A helical minibinder against a KilA N family protein

A tryptophan on a helix of the target, a KilA N family protein from Megamimivirinae, lay against both helices of the 89-residue minibinder studied here. Other aromatic side chains surrounded it, with charged residues along the margins. All structures and binding outcomes below came from computational prediction, and none was measured.

Target sequence, possibly one domain of the protein: MIAGGKNCETRGTYVHPILITNIANWISSIFAMKVGIWIEEWKKYSENNTLKYYKALSKLKNSSNNDKEKLIQIVLQKKYGGRIEVSTKYGKIDLLTSNRVIEIKSYCNWKHALGQVLAYGDVYENKQKCIYLFDVPDDINISILKKLLDKYDVELLFM

Starting binder sequence: GSEESEERKKELKSFIKMLKSLKKQFDKQFKALMKALDALIKDNKKNDDEDEKYDRKEYKKEKKELKKMRKLLQKDMDEFEKELEEEAQ

Structure prediction before any mutation:
């Protein structure tokens, strides 16, 4: 049993049960263990099912971009850590990590994503601005867009 | 002494704040999965294809399981938060 770090919010996809347990032992060790076990079970369940449901939604012609964006938030949160849907004066950041501000958008809305991530970068000047695009058409030369985004210091991510 | 007691209360308040943040992140993830399942169930509703009928039944089962898991986790997290808040008083 090893104590976890104090930054569990910044690590979003993993909350170490021992961090919670150290305080709860003053109250009830069984209660703290039960909560820790269920947090770990939830992490396993959500990791296993998020990609499955995203893939299933992607096969539907009429699936909502918002529904896909929310699932991608979870996938990227697992990969990069951080917090989803962080409020700022300019709106809600899709994923805020220790070193990145990430906006998630369908390819056809990439211009909107650029405006959003530039605004968020004004709040978090020391973080790398990133855009994650989904539903990128197979015939698109993404190098052109990547080159444009590099001019704004925006990193382009995809699946 | 009372100095040790005050430091313990400060630590408890910090962990309560972390727990509240964790509960908010959990709720967002739960809602995202539930909306995806609702969309998958609804979009397959008028199709007579046996594979899609089987998929819809499976998604409904998964939705029920997810609701059960949410209920148990939230109940235990809420009870844990309440006990921590009482200890921090």
């Amino acid at each position: 049993m090893i104590a976890g770090g104090k930054n569990c919010e910044t690590r979003g996809t993993y909350v170490h049960p021992i961090l919670i347990t150290n305080i709860a032992n003053w109250i009830s060790s069984i209660f703290a263990m039960k909560v820790g076990i269920w947090i770990e079970e939830w992490k396993k369940y959500s990791e296993n099912n998020t990609l499955k449901y995203y893939k299933a939604l992607s096969k539907l012609k009429n699936s909502s971009n918002n529904d896909k964006e929310k699932l991608i938030q979870i996938v990227l949160q697992k990969k990069y850590g951080g917090r989803i849907e962080v409020s700022t004066k300019y709106g809600k950041i899709d994923l805020l990590t220790s070193n990145r501000v990430i906006e998630i958008k369908s390819y056809c809305n990439w211009k909107h994503a650029l405006g959003q991530v530039l605004a968020y970068g004004d709040v978090y000047e020391n973080k790398q601005k990133c855009i994650y695009l989904f539903d990128v058409p197979d015939d698109i030369n993404i190098s052109i867009l990547k080159k444009l985004l590099d001019k704004y210091d925006v990193e382009l991510l995809f699946m | 002494g009372s100095e040790e007691s005050e430091e313990r209360k400060k630590e408890l308040k910090s962990f309560i704040k972390m727990l509240k943040s964790l509960k908010k992140q959990f709720d967002k993830q739960f809602k995202a999965l539930m909306k995806a399942l609702d969309a998958l169930i609804k979009d397959n509703k008028k199709n007579d294809d046996e594979d899609e009928k089987y998929d819809r039944k499976e998604y409904k089962k998964e939705k029920k399981e997810l609701k059960k898991m949410r209920k148990l986790l939230q109940k235990d997290m809420d009870e844990f938060e309440k006990e921590l808040e009482e200890e921090a008083q």

In the starting model, the binder's first helix ran past target Trp42 and Tyr53 and also touched the segment from Arg83 to Glu85. Its second helix lay along target Tyr45, Trp38 and Phe31. Each trial mutated the best binder so far, called the parent, and was compared with it.

Trial 1. E62S sharply decreased predicted affinity. Glu62, on the binder's second helix, had formed a salt bridge with target Lys52, and had both hydrogen-bonded to and packed against target Tyr53. With serine there, the binder could not be placed reliably on the target. Serine is short and uncharged, so the likely cause was the loss of a carboxylate able to reach both partners.

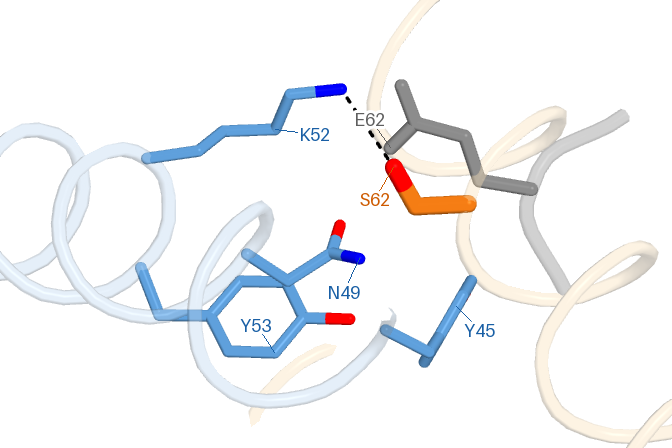
E62S near target Lys52 and Tyr53, with the old side chain in gray, the new one in orange and target residues in blue. Dashes in these pictures mark polar contacts in a single prediction; the text counts only contacts that most of the models share.

Trial 2. L40M+E83I underperformed the parent in silico by a wide margin. Leu40, on the binder's first helix, had rested on target Tyr53, Ala56 and Leu57, while Glu83, on the second, had lain against target Ile27 and Phe31. The variant gave no dependable complex. Flexible methionine may have fitted less snugly than leucine, or β-branched isoleucine may have suited the helix poorly, but the two effects could not be separated.

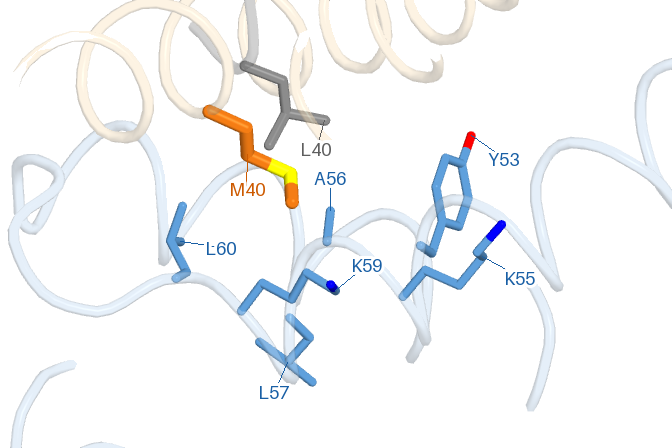
L40M beside target Tyr53, Ala56, Leu57 and Leu60.

Trial 3. With Q29Y, predicted affinity decreased. Gln29, on the binder's first helix, had hydrogen-bonded to target Trp42 and Gln77 and packed against Trp42 and Ile74. Tyrosine kept the packing and the bond to Gln77, lost the bond to Trp42, and added packing against Gln77 and Ile84. Nearby, binder Lys28 gained a salt bridge with target Glu85, and binder Leu33 lost touch with target Ser46. The added contacts brought no benefit, perhaps because the bulky ring hindered close seating of the helix.

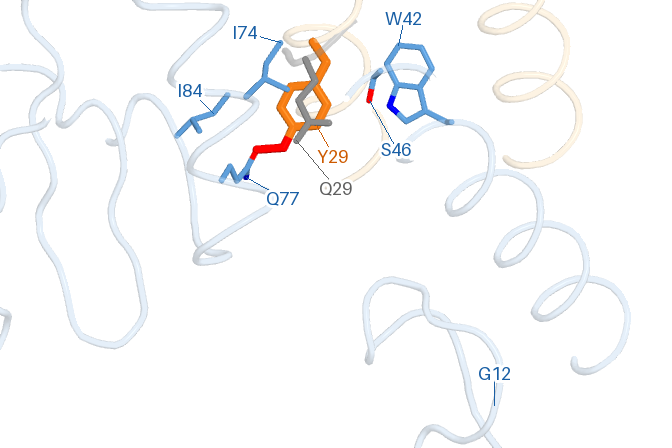
Q29Y among target Trp42, Ile74, Gln77 and Ile84.

Trial 4. L66G+E79V brought a large decrease in predicted affinity. On the binder's second helix, Leu66 had covered target Trp42 and Tyr45, and Glu79 had touched target Phe31. No credible binding arrangement emerged for the variant. Glycine removed a hydrophobic side chain, and both glycine and valine favor helices less than the residues they replaced, so either mutation could have contributed.

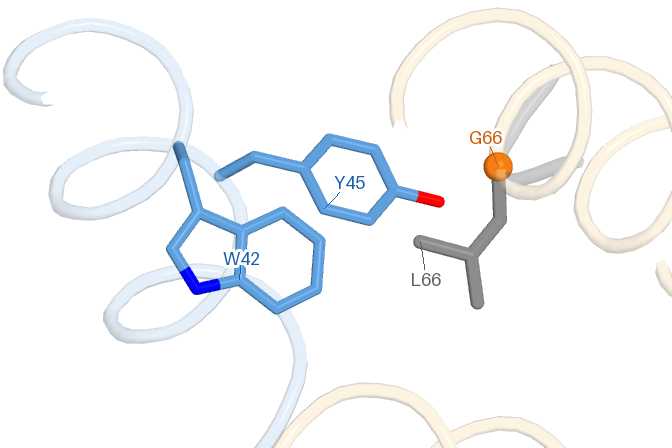
L66G by target Trp42 and Tyr45, with the variant laid onto the parent's pose.

Trial 5. R8Y+L33E fell far below the parent in silico. Both positions were on the binder's first helix, where Arg8 had leaned on target Trp26 and Leu33 had nestled among target Trp42, Tyr45, Ser46, Thr50 and Tyr53. The variant's position on the target was left uncertain. A carboxylate in that largely aromatic pocket would be costly to strip of water, although a contribution from R8Y could not be excluded.

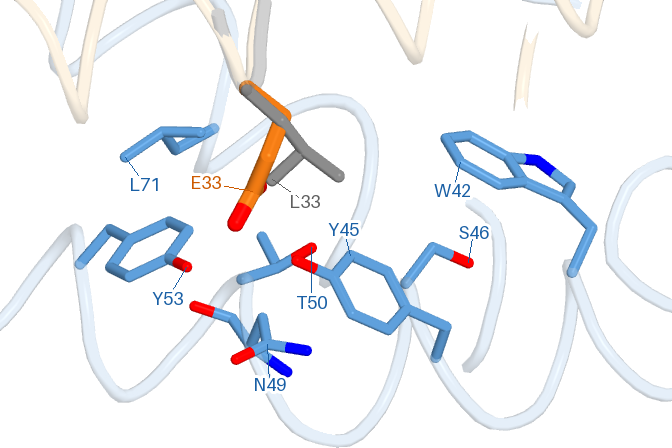
L33E among target Trp42, Tyr45, Thr50 and Tyr53, with the variant superimposed on the parent's pose.

Trial 6. A36Y lowered predicted affinity steeply. Ala36, one turn beyond Leu33 on the binder's first helix, had packed against target Leu71, and with tyrosine no trustworthy complex was obtained. An alanine in direct contact often marks a close approach between two backbones, and there was probably no room for a ring.

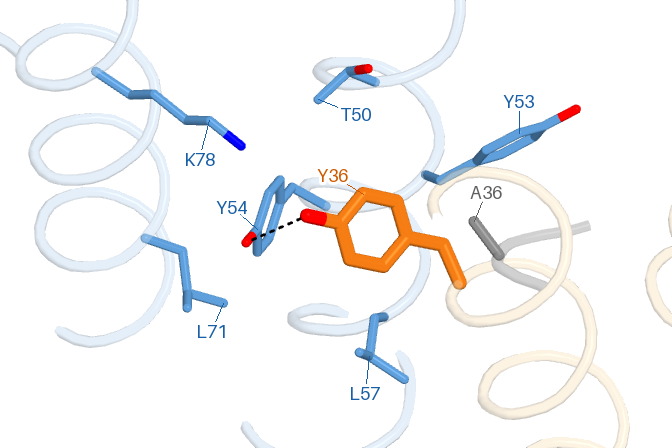
A36Y near target Tyr53, Leu57 and Leu71.

Trial 7. L72R outperformed the parent in silico. Leu72, on the binder's second helix, had packed against target Trp38, whereas arginine formed a salt bridge with target Glu41. Elsewhere, binder Leu12 and Lys35 gained packing against target Ile27 and Asp67, respectively, while binder Leu33 and Leu66 lost it against target Ser46 and Trp42. Pairing a long, positive side chain with the acid was plausibly worth more than the hydrophobic contact it replaced. This variant became the parent.

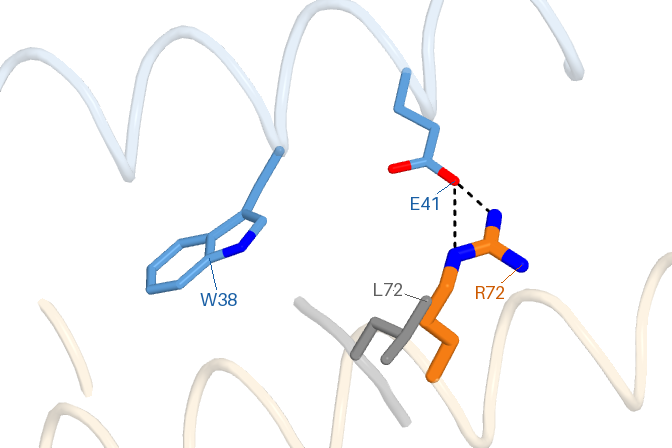
L72R beside target Trp38 and Glu41.

Trial 8. Predicted affinity increased with Q29G+D76E. On the binder's first helix, glycine gave up the hydrogen bonds of Gln29 to target Trp42 and Gln77 and only grazed Trp42, Ile74 and Ile84. On the second, Glu76 kept the packing of Asp76 against target Trp38 and added a hydrogen bond to it, presumably through its longer reach. Relief of crowding at position 29 would fit the earlier tyrosine result, but neither mutation was tested alone. Both were carried forward with Arg72 as the new parent.

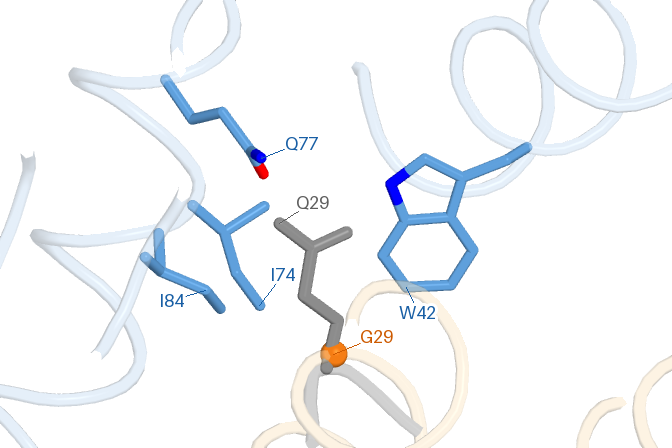
Q29G near target Trp42, Ile74, Gln77 and Ile84.

Trial 9. E62D underperformed the parent severely in silico. Binder Glu62 had still engaged target Lys52 and Tyr53, and in this parent it also made a backbone hydrogen bond with target Tyr45. Aspartate kept the charge, yet the variant could not be docked with any certainty. Together with the serine result, this suggested that the position needed the full length of glutamate.

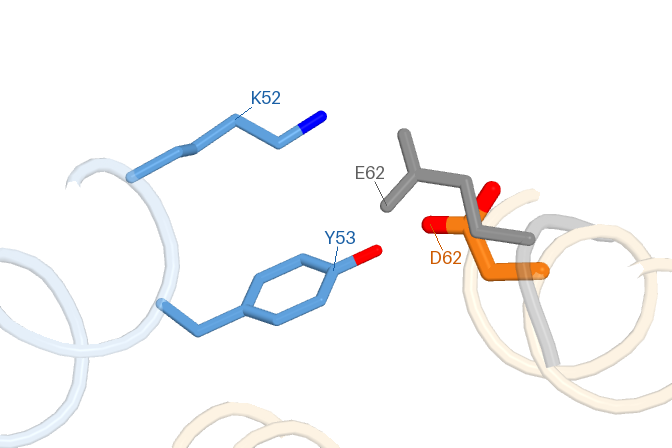
E62D near target Lys52 and Tyr53, with the variant overlaid on the parent's pose.

Trial 10. L33K caused a large drop in predicted affinity. Binder Leu33 had been enclosed by target Trp42, Tyr45, Thr50, Tyr53 and Ile74, and lysine left no well-defined complex. This time the mutation stood alone. Since the glutamate variant had also fared badly, the pocket appeared to disfavor a buried charge of either sign.

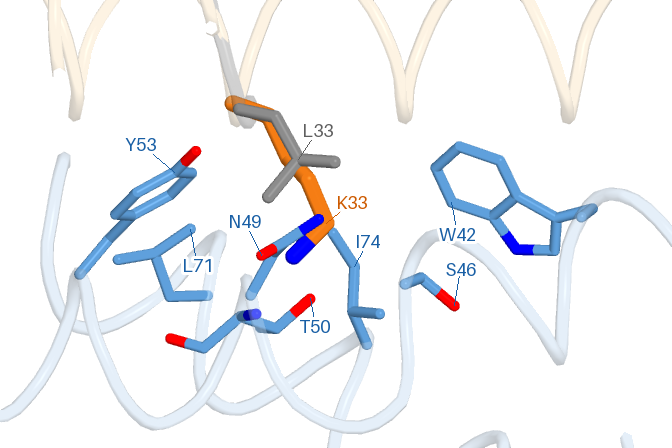
L33K among target Trp42, Thr50, Tyr53 and Ile74, with the variant laid onto the parent's pose.

Trial 11. F15M+Y59F left predicted affinity essentially unchanged. On the binder's first helix, Met15 touched target Ile27, Ser28 and Phe31 just as Phe15 had, although binder Leu12 lost contact with Ile27. On the second, Phe59 packed against target Tyr53 as Tyr59 had. Hydrophobic bulk seemed to suffice at both sites, with no evident need for the ring at 15 or the hydroxyl at 59. The parent was retained.

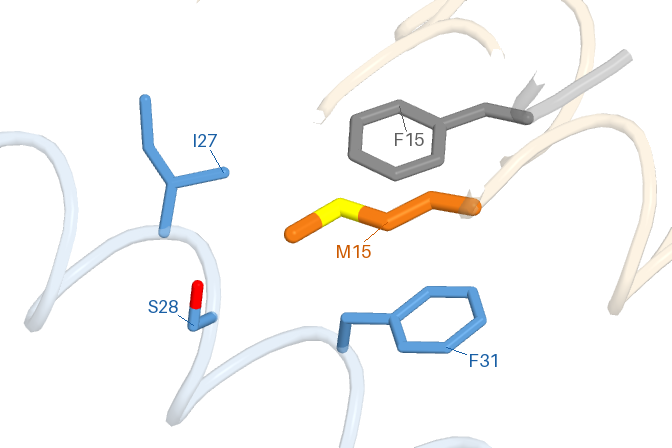
F15M against target Ile27, Ser28 and Phe31.

Trial 12. For R72M, predicted affinity decreased greatly. Binder Arg72 had paired with target Glu41, which methionine scarcely brushed. Methionine is long but uncharged, and arginine had now outperformed both it and leucine, strengthening the inference that the salt bridge was what mattered here.

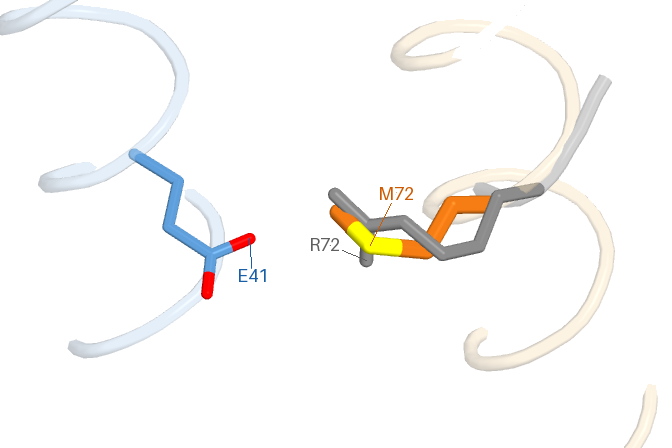
R72M beside target Glu41.

Trial 13. K28R+N47Q underperformed the parent in silico. Lys28, on the binder's first helix, had packed against target Ile84 and Glu85 and hydrogen-bonded to the Glu85 backbone. Arginine kept the packing, moved the hydrogen bond to the Ile84 backbone and added a salt bridge with Glu85. Binder position 47, in the loop between the helices, made no lasting target contact as either residue. These contacts did not explain the decline, which could have come from either mutation.

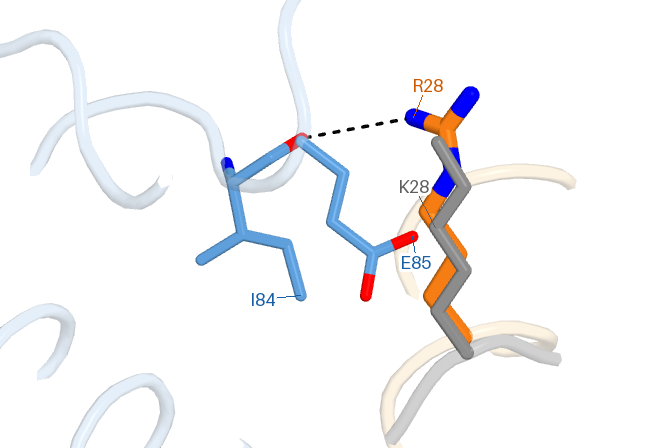
K28R alongside target Ile84 and Glu85.

Trial 14. D27E+L33M reduced predicted affinity by a large amount. Position 27, on the binder's first helix, had no persistent target contact before or after. Met33 kept the contacts of Leu33 with target Trp42, Tyr45 and Thr50, but exchanged Tyr53 and Ile74 for Asn49. Binder Gln25 also lost its hydrogen bond to target Gln77. Unbranched methionine may have filled the pocket less well than leucine, though D27E could have acted indirectly.

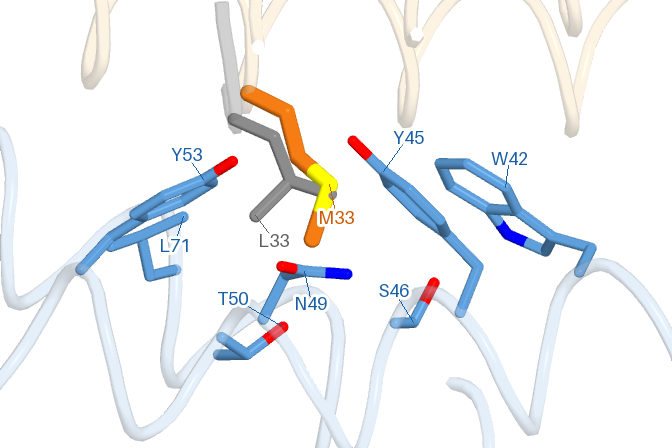
L33M among target Trp42, Tyr45, Asn49, Thr50 and Tyr53.

Trial 15. Q25E performed far below the parent in silico. Like Gln25, the glutamate on the binder's first helix hydrogen-bonded to target Gln77 and the Ile84 backbone and packed against Arg83. The only contact lost was the hydrogen bond from binder Lys28 to the backbone of target Glu85. That seemed too little to explain so large a decline. One possibility was that the new charge, which formed no salt bridge, was costly to shield from water.

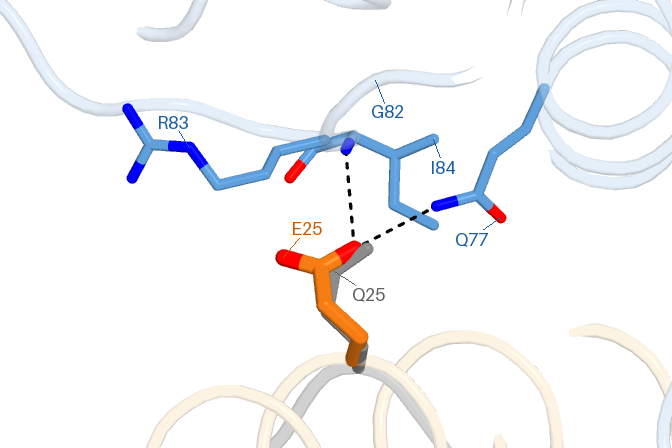
Q25E near target Gln77, Arg83 and Ile84.

The best design overall was the variant from trial 8. It carried Q29G+L72R+D76E, far outperformed the starting binder in silico, and had a confidently predicted interface.

Final binder sequence: GSEESEERKKELKSFIKMLKSLKKQFDKGFKALMKALDALIKDNKKNDDEDEKYDRKEYKKEKKELKKMRKRLQKEMDEFEKELEEEAQ

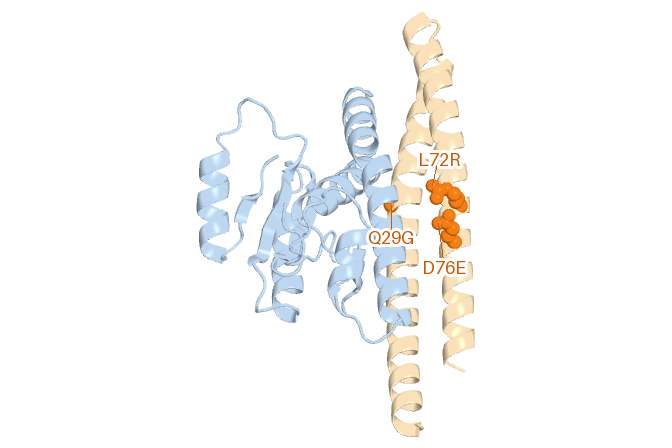
The whole final complex, with the target in pale blue, the binder in pale orange and the side chains that differ from the start as orange spheres.

For this target, the predictions favored a hydrophobic center with closely fitted polar partners around it. On the binder's first helix, they favored leucine at 33, in the pocket lined by target Trp42, Tyr45 and Tyr53, small alanine at 36 against target Leu71, and neutral glutamine at 25 by target Gln77. On the second, they favored glutamate at 62 for target Lys52 and Tyr53, and arginine at 72 for target Glu41.

Support for binder Gly29, Glu76, Lys28, Leu40 and Leu66 was weaker, because it came only from paired mutations. Binder Phe26, Phe30 and Phe80 covered target aromatic residues but were never varied, while positions 15 and 59 tolerated other hydrophobic side chains. The predictions argued against charge at 33, an acid at 25, large rings at 29 or 36, a shorter side chain at 62 and loss of the positive charge at 72.